Editing a nanobody against a UPF0033 domain-containing protein

The target was a UPF0033 domain-containing protein from Betaproteobacteria.

Target sequence, possibly a single domain: MSEPHSDETLDVIGLNCPMPILRAKKALAAMEAGKILKVLATDKNAPDDFAAFCRQTGHQLLQVHNGEDGVMQMWVKHR

Starting nanobody, numbered sequentially along the chain: QVQLVESGGGLVQPGGSLRLSCVASGFTSDYVLDNWFRQAPGKEREFVAGVYRKRDAPYYADSVKGRFTVSRDDAKNTVYLQMNSLKPEDTGVYYCKRDGNRTSGNLWGQGTQVTVSS

Here is the predicted structure of the unmutated complex.
Amino acid sequence: MSEPHSDETLDVIGLNCPMPILRAKKALAAMEAGKILKVLATDKNAPDDFAAFCRQTGHQLLQVHNGEDGVMQMWVKHR
Amino acid sequence: QVQLVESGGGLVQPGGSLRLSCVASGFTSDYVLDNWFRQAPGKEREFVAGVYRKRDAPYYADSVKGRFTVSRDDAKNTVYLQMNSLKPEDTGVYYCKRDGNRTSGNLWGQGTQVTVSS
Repeated sequence: MSEPHSDETLDVIGLNCPMPILRAKKALAAMEAGKILKVLATDKNAPDDFAAFCRQTGHQLLQVHNGEDGVMQMWVKHR
Repeated sequence: QVQLVESGGGLVQPGGSLRLSCVASGFTSDYVLDNWFRQAPGKEREFVAGVYRKRDAPYYADSVKGRFTVSRDDAKNTVYLQMNSLKPEDTGVYYCKRDGNRTSGNLWGQGTQVTVSS
């Protein structure tokens, strides 16, 4: 359906735990509140890891899209 | 500077076909994803299709799956959208978008009009 707006895209395709979270944390730390990071990942744990990360940090996991090609797209809004 | 230019839009009858092109001019060394979006009058812009730089497996919105094909020609720095079996609901302005990694930024084309009508 509609894709959320995003301000930056983070490519973590091919990276496994903990690298997607570590890279997203670094990216979000450099972004202003309310900005949205689109994350491209292939680690099957990424959706659960990002849900937990957002709960812990107060960021908002707006949407997760699981692609048939094994690439997951996640939109994270900086608190 | 990198610039995206769409072409190939036009007026076509239902059941017809069109092929859109998106040429990226300039230097484009750090991009991760090429996309097509569309926007009908009075509606939000919606995702149509995409292809990752690191993967040769395109993905599609449900509404166009099986009818549209996205492809990439790296030698020409061009992304295509082949649209078959066109329907009136496919009418809109089609935009290409290139996602850069992190702060490399996102680029949008200016759009090309597609009209499907009798």

All structures and effects on binding described here were computed, and none was measured.

The first candidate combined L33N in CDR1 with R102F in CDR3, and was predicted to weaken binding greatly. Leu33 had only grazed the target, but Arg102 had formed a salt bridge with target Glu8, packed against Leu10 and Ala27, and made a backbone hydrogen bond with Thr9. No reliable complex emerged, so the new contacts were unknown.

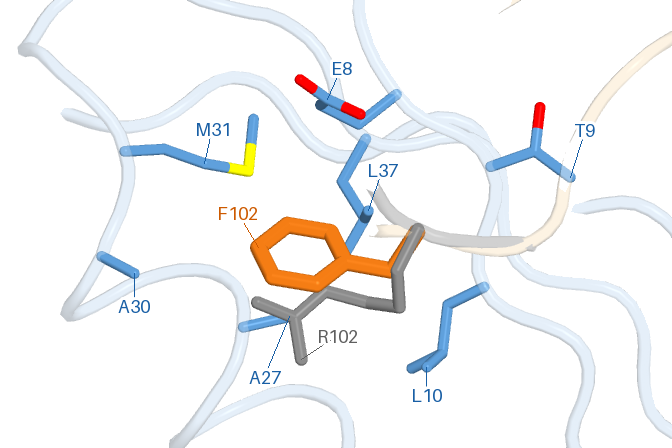
R102F near target Glu8, Thr9, Leu10 and Ala27, with the old side chain gray, the new one orange and target residues blue. Only one of the repeated predictions is pictured each time, with dashes for its possible hydrogen bonds; a bond that most other predictions lack is treated as absent in the text.

V32L with Y52I had a strongly negative predicted effect. Val32 in CDR1 had rested against target Thr9, Asp11 and Leu40, while Tyr52 in CDR2 covered target Ile13, Leu40 and Val71 and hydrogen-bonded to Gln73. The candidate's placement was uncertain. Both replacements were hydrophobic, so shape may have mattered.

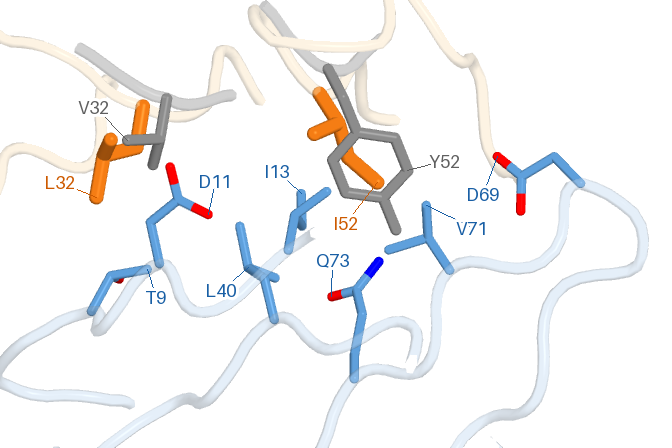
Y52I and V32L among target Thr9, Asp11, Ile13, Leu40, Val71 and Gln73.

Pairing L33F with D99Y was expected to hurt badly. Asp99 in CDR3 had hydrogen-bonded to target Thr9 and formed a salt bridge with Lys38, near the binder's Leu33. The edits removed that charge and added bulky rings, perhaps explaining why no dependable pose was found.

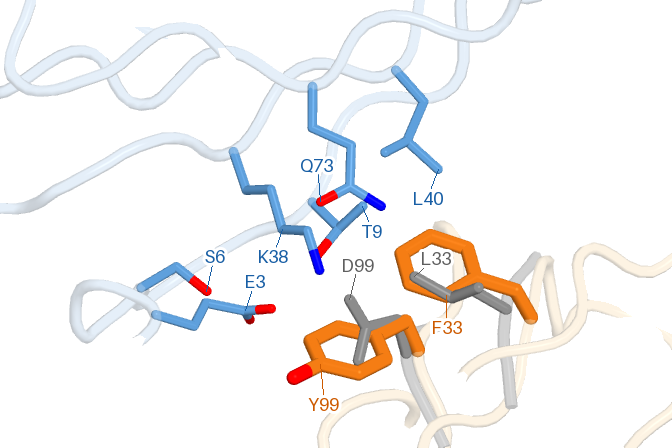
D99Y and L33F overlaid on the earlier pose, near target Thr9, Lys38 and Leu40.

L33E and Y52D together were predicted to be highly deleterious, leaving the binding mode unresolved. In the parent's arrangement, Asp52 would have put a small, charged group against the greasy target residues Leu40 and Val71, which is usually costly.

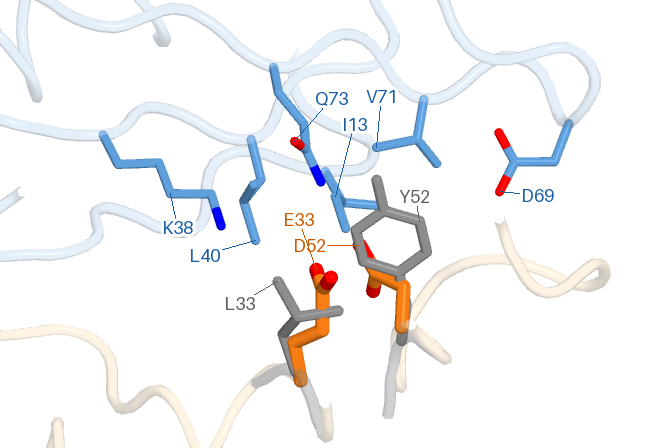
Y52D and L33E superposed on the earlier pose, beside target Lys38, Leu40, Val71 and Gln73.

For Y52R with Y59H, the predicted effect was sharply negative. Both CDR2 tyrosines had hydrogen-bonded to target Gln73, and Tyr52 had also covered the hydrophobic patch beside it. Without a trustworthy model, the loss could not be assigned to either edit.

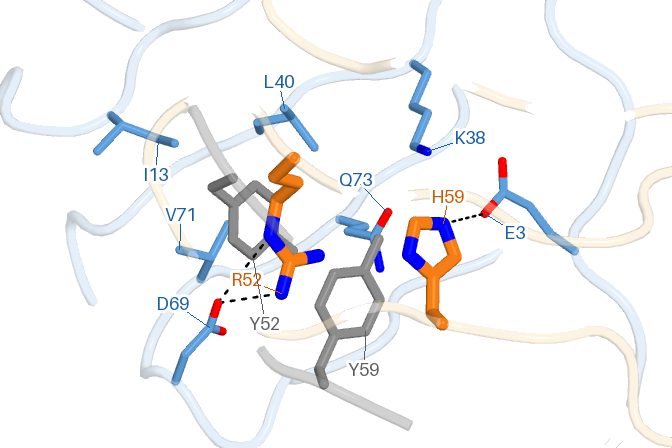
Y52R and Y59H near target Leu40, Val71 and Gln73.

D99T plus R102S was predicted to weaken binding severely. The candidate could not be placed reliably, but neither short, neutral side chain could have reproduced the salt bridges to target Lys38 and Glu8. Serine also offered little to pack against target Ala27.

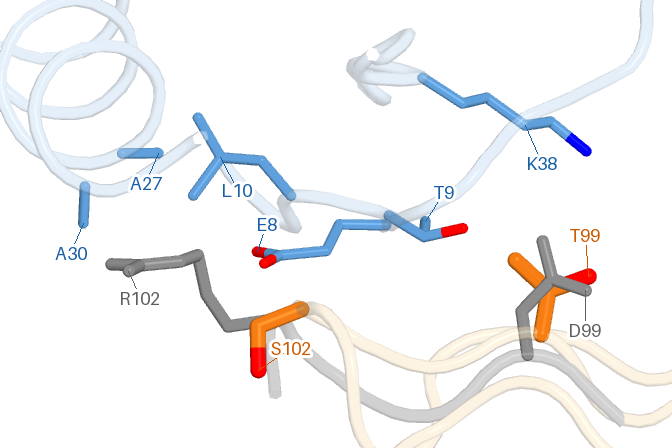
R102S and D99T laid over the earlier pose, with target Glu8, Thr9, Ala27 and Lys38.

The candidate carrying A57K and R102N was expected to hurt binding. Ala57 in CDR2 had touched target Asp69, where a lysine might have found a charge partner, but the model was too uncertain to show one. Asn102 lacked both the reach and the charge of arginine.

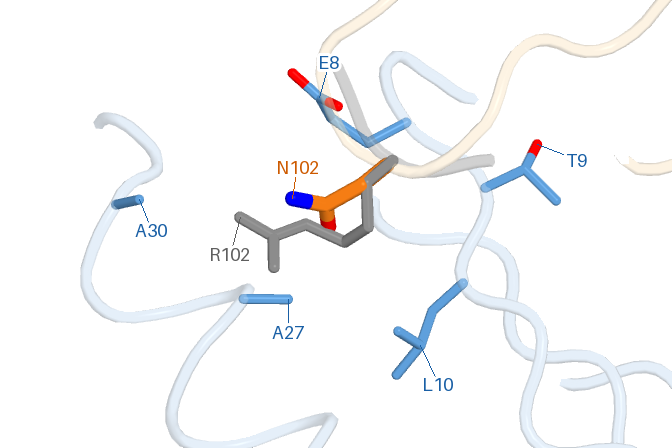
R102N beside target Glu8, Thr9, Leu10 and Ala27.

With L33R and R102K, binding was predicted to weaken greatly, and no convincing complex formed. Lys102 kept the positive charge but lost arginine's flat head group. Arg33 might also have been repelled by target Lys38, so either edit could have been responsible.

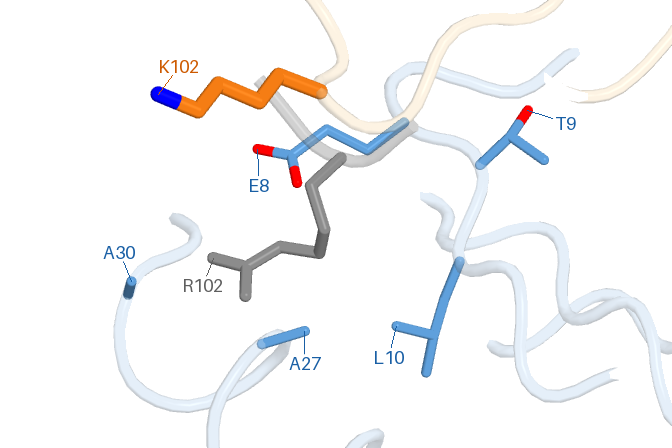
R102K set onto the earlier pose, near target Glu8, Leu10 and Ala27.

R55N with R102I was predicted to be deleterious. Arg55 in CDR2 had lain against target Val71, and Arg102 had reached target Ala27. Shortening both plausibly cost packing, though the pose was too doubtful to confirm it.

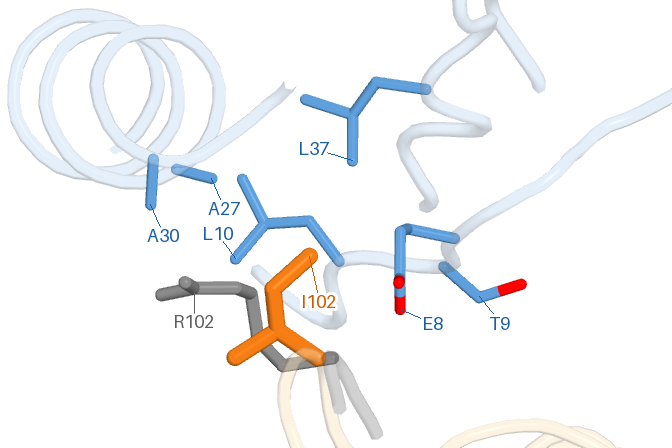
R102I facing target Glu8, Leu10 and Ala27.

N35D and Y52N had a large negative predicted effect. Asn35 in CDR1 had only brushed target Lys38, and no credible model showed whether aspartate could pair with it. Small, polar Asn52 would probably have left target Leu40 and Val71 poorly covered.

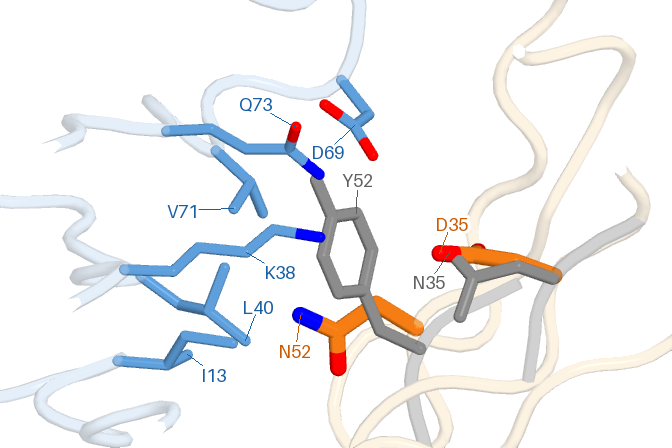
Y52N and N35D placed on the earlier pose, near target Lys38, Leu40 and Val71.

Combining Y52H with N101D was expected to hurt substantially, and the pose was again unresolved. His52 kept a ring, but a smaller, more polar one. Asn101 in CDR3 had hydrogen-bonded to the backbone of target Asp11, and aspartate there risked bringing like charges together.

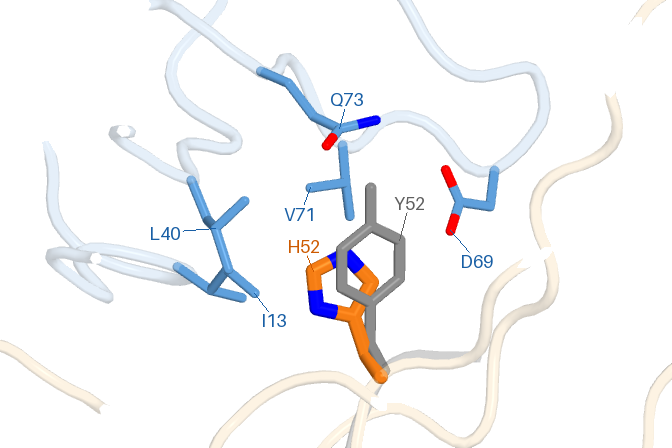
Y52H beside target Ile13, Leu40, Val71 and Gln73.

Y52F with N106H was predicted to strengthen binding. Phe52 gave up the hydrogen bond to target Gln73 and the contact with Ile13, but packed against Leu40, Val71 and Gln73, suggesting that the ring mattered more than the hydroxyl. In CDR3, where Asn106 had scarcely reached the target, His106 lay against target Ser6, Asp7 and Glu8 and hydrogen-bonded to Thr9. Although the binder lost its Phe37 contact with target Glu3 and its Asp99 salt bridge, this candidate became the parent sequence.

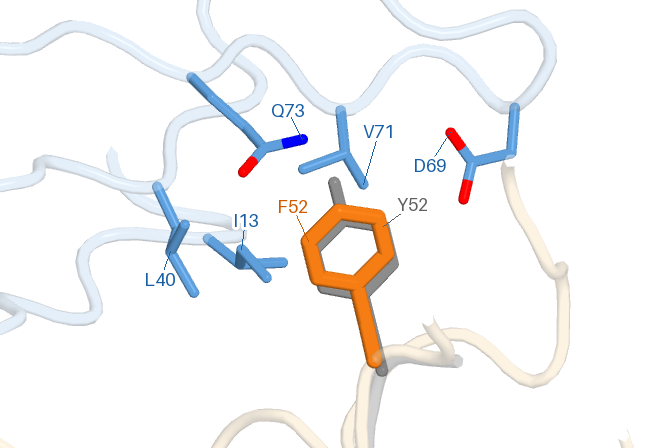
Y52F with target Ile13, Leu40, Val71 and Gln73.

N35Q and G100R were predicted to be highly beneficial. Gln35, longer than the asparagine it replaced, reached target Glu3 with a hydrogen bond. The binder's Phe37 regained its contact with that glutamate, and Lys97 formed a salt bridge to it, though also approaching the like charge of target Lys38. Some packing by the binder's Ala57, Tyr59 and His106 was lost. Arg100 in CDR3, like the glycine, only skimmed target Thr9, so the contacts left its role unexplained. Both edits were carried forward.

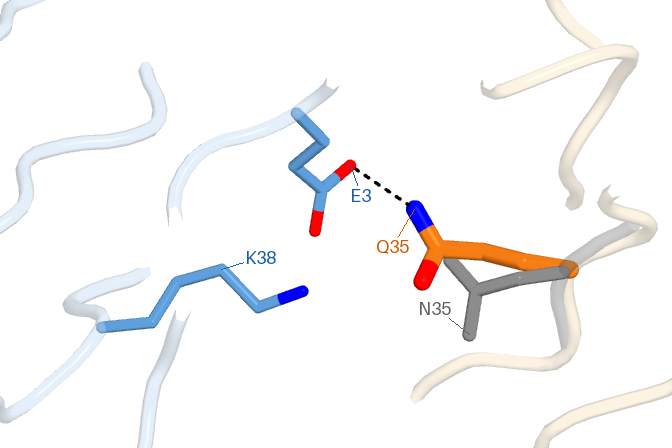
N35Q near target Glu3 and Lys38.

For R102F with T103P, the predicted effect was positive. Phe102 lost the salt bridge and the contact with target Leu10, but packed against Glu8, Ala27 and Met31 and kept the backbone hydrogen bond to Thr9. Pro103, like the threonine, hardly met the target, though it may have stiffened CDR3. Elsewhere, the binder's Gln35 gained a hydrogen bond to target Lys38 and Arg55 one to the backbone of target Asp69, while Lys97 lost its salt bridge and Gly105 its backbone bond to target Asp7. This became the parent sequence. R102F had fared differently alongside L33N, so its partner edit or the surrounding sequence evidently mattered.

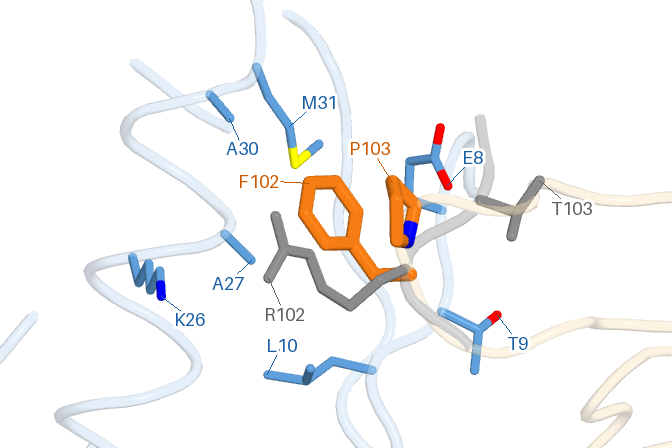
R102F and T103P near target Glu8, Thr9, Ala27 and Met31.

F52Y and F102R, which restored the starting residues at both positions, were predicted to weaken binding. Tyr52 recovered its hydrogen bond to target Gln73, and Arg102 its salt bridge with target Glu8, but the contact with Met31 disappeared. Nonpolar packing seemed worth more than these polar bonds at one or both sites, and the phenylalanines stayed.

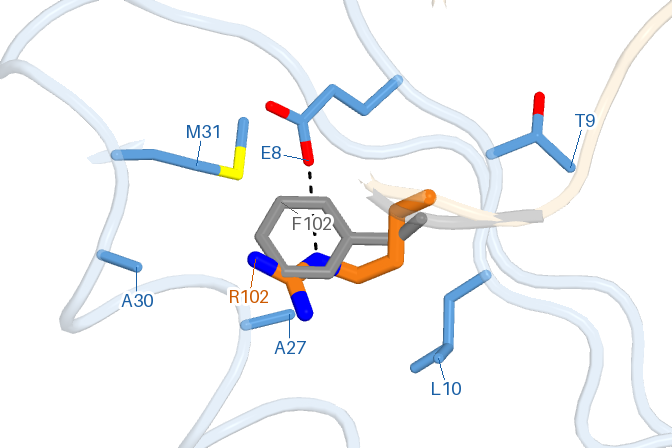
F102R among target Glu8, Leu10, Ala27 and Met31.

R55L with H106N was expected to hurt. Leu55 still touched target Val71 but lost the arginine's packing and hydrogen bond with Asp69. Asn106 hydrogen-bonded to target Thr9 without the histidine's packing along Ser6, Asp7 and Glu8. Either loss could have accounted for the result, and the parent sequence was kept.

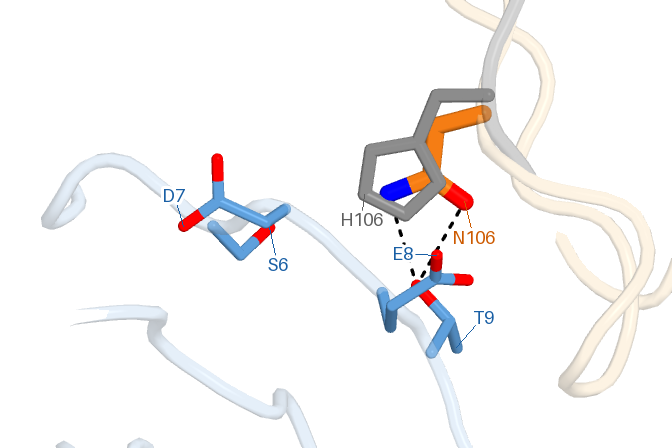
H106N alongside target Ser6, Asp7, Glu8 and Thr9.

F52R and G105R were predicted to be strongly deleterious. Arg52 formed a salt bridge with target Asp69 and a hydrogen bond to Gln73, but no longer covered Leu40, and the binder's Arg55 lost its hydrogen bond to Asp69. Gly105 in CDR3 had just grazed target Glu8, and Arg105 found no stable partner. The new polar bonds apparently did not make up for losing the ring, the glycine's flexibility, or both.

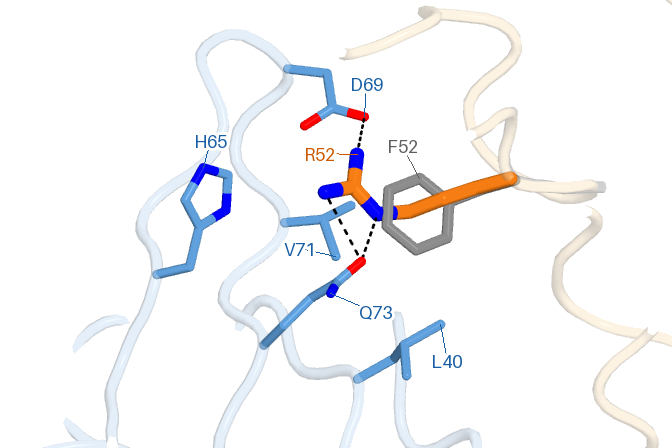
F52R near target Leu40, Asp69, Val71 and Gln73.

The best design overall carried N35Q, Y52F, G100R, R102F, T103P and N106H. It had a confidently modelled interface and was predicted to bind far better than the starting nanobody.

Final sequence: QVQLVESGGGLVQPGGSLRLSCVASGFTSDYVLDQWFRQAPGKEREFVAGVFRKRDAPYYADSVKGRFTVSRDDAKNTVYLQMNSLKPEDTGVYYCKRDRNFPSGHLWGQGTQVTVSS

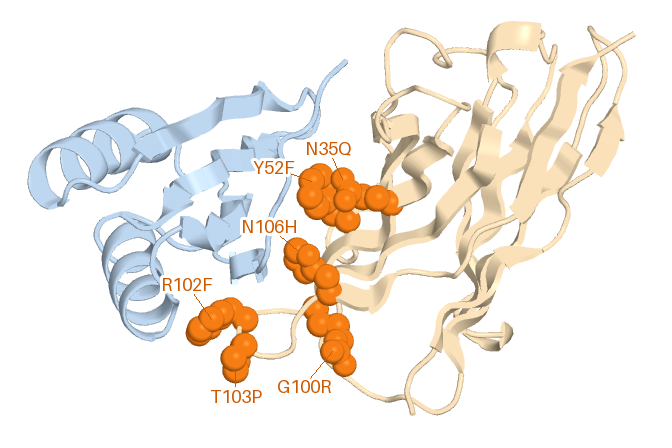
The whole final complex, with the target pale blue, the binder pale orange and side chains that differ from the start as orange spheres.

Against this target, the predictions favor hydrophobic rings at binder positions 52 and 102: one over target Leu40 and Val71, the other against Ala27 and Met31 with its backbone bonded to Thr9. They also favor Gln35, long enough to hydrogen-bond to target Glu3 and Lys38, and His106, which both packs along target Ser6 to Glu8 and bonds to Thr9. Because edits came in pairs, these individual preferences are inferences.

The supporting contacts in the final model suggest keeping the binder's charged Asp99 opposite target Lys38 and Lys54 opposite Asp11. Compact Val32 and neutral Asn101 also sit against target Asp11, while Arg55 hydrogen-bonds to target Asp69, Tyr59 to Gln73, and Phe37 packs against Glu3.

The predictions argue against small, polar or charged replacements at binder position 52, and against trading its ring for an extra salt bridge. Position 102 calls for similar care with short side chains. Leu33 is best left alone despite its faint contacts, since every candidate that changed it was predicted to bind far more weakly, although each also altered an interface residue.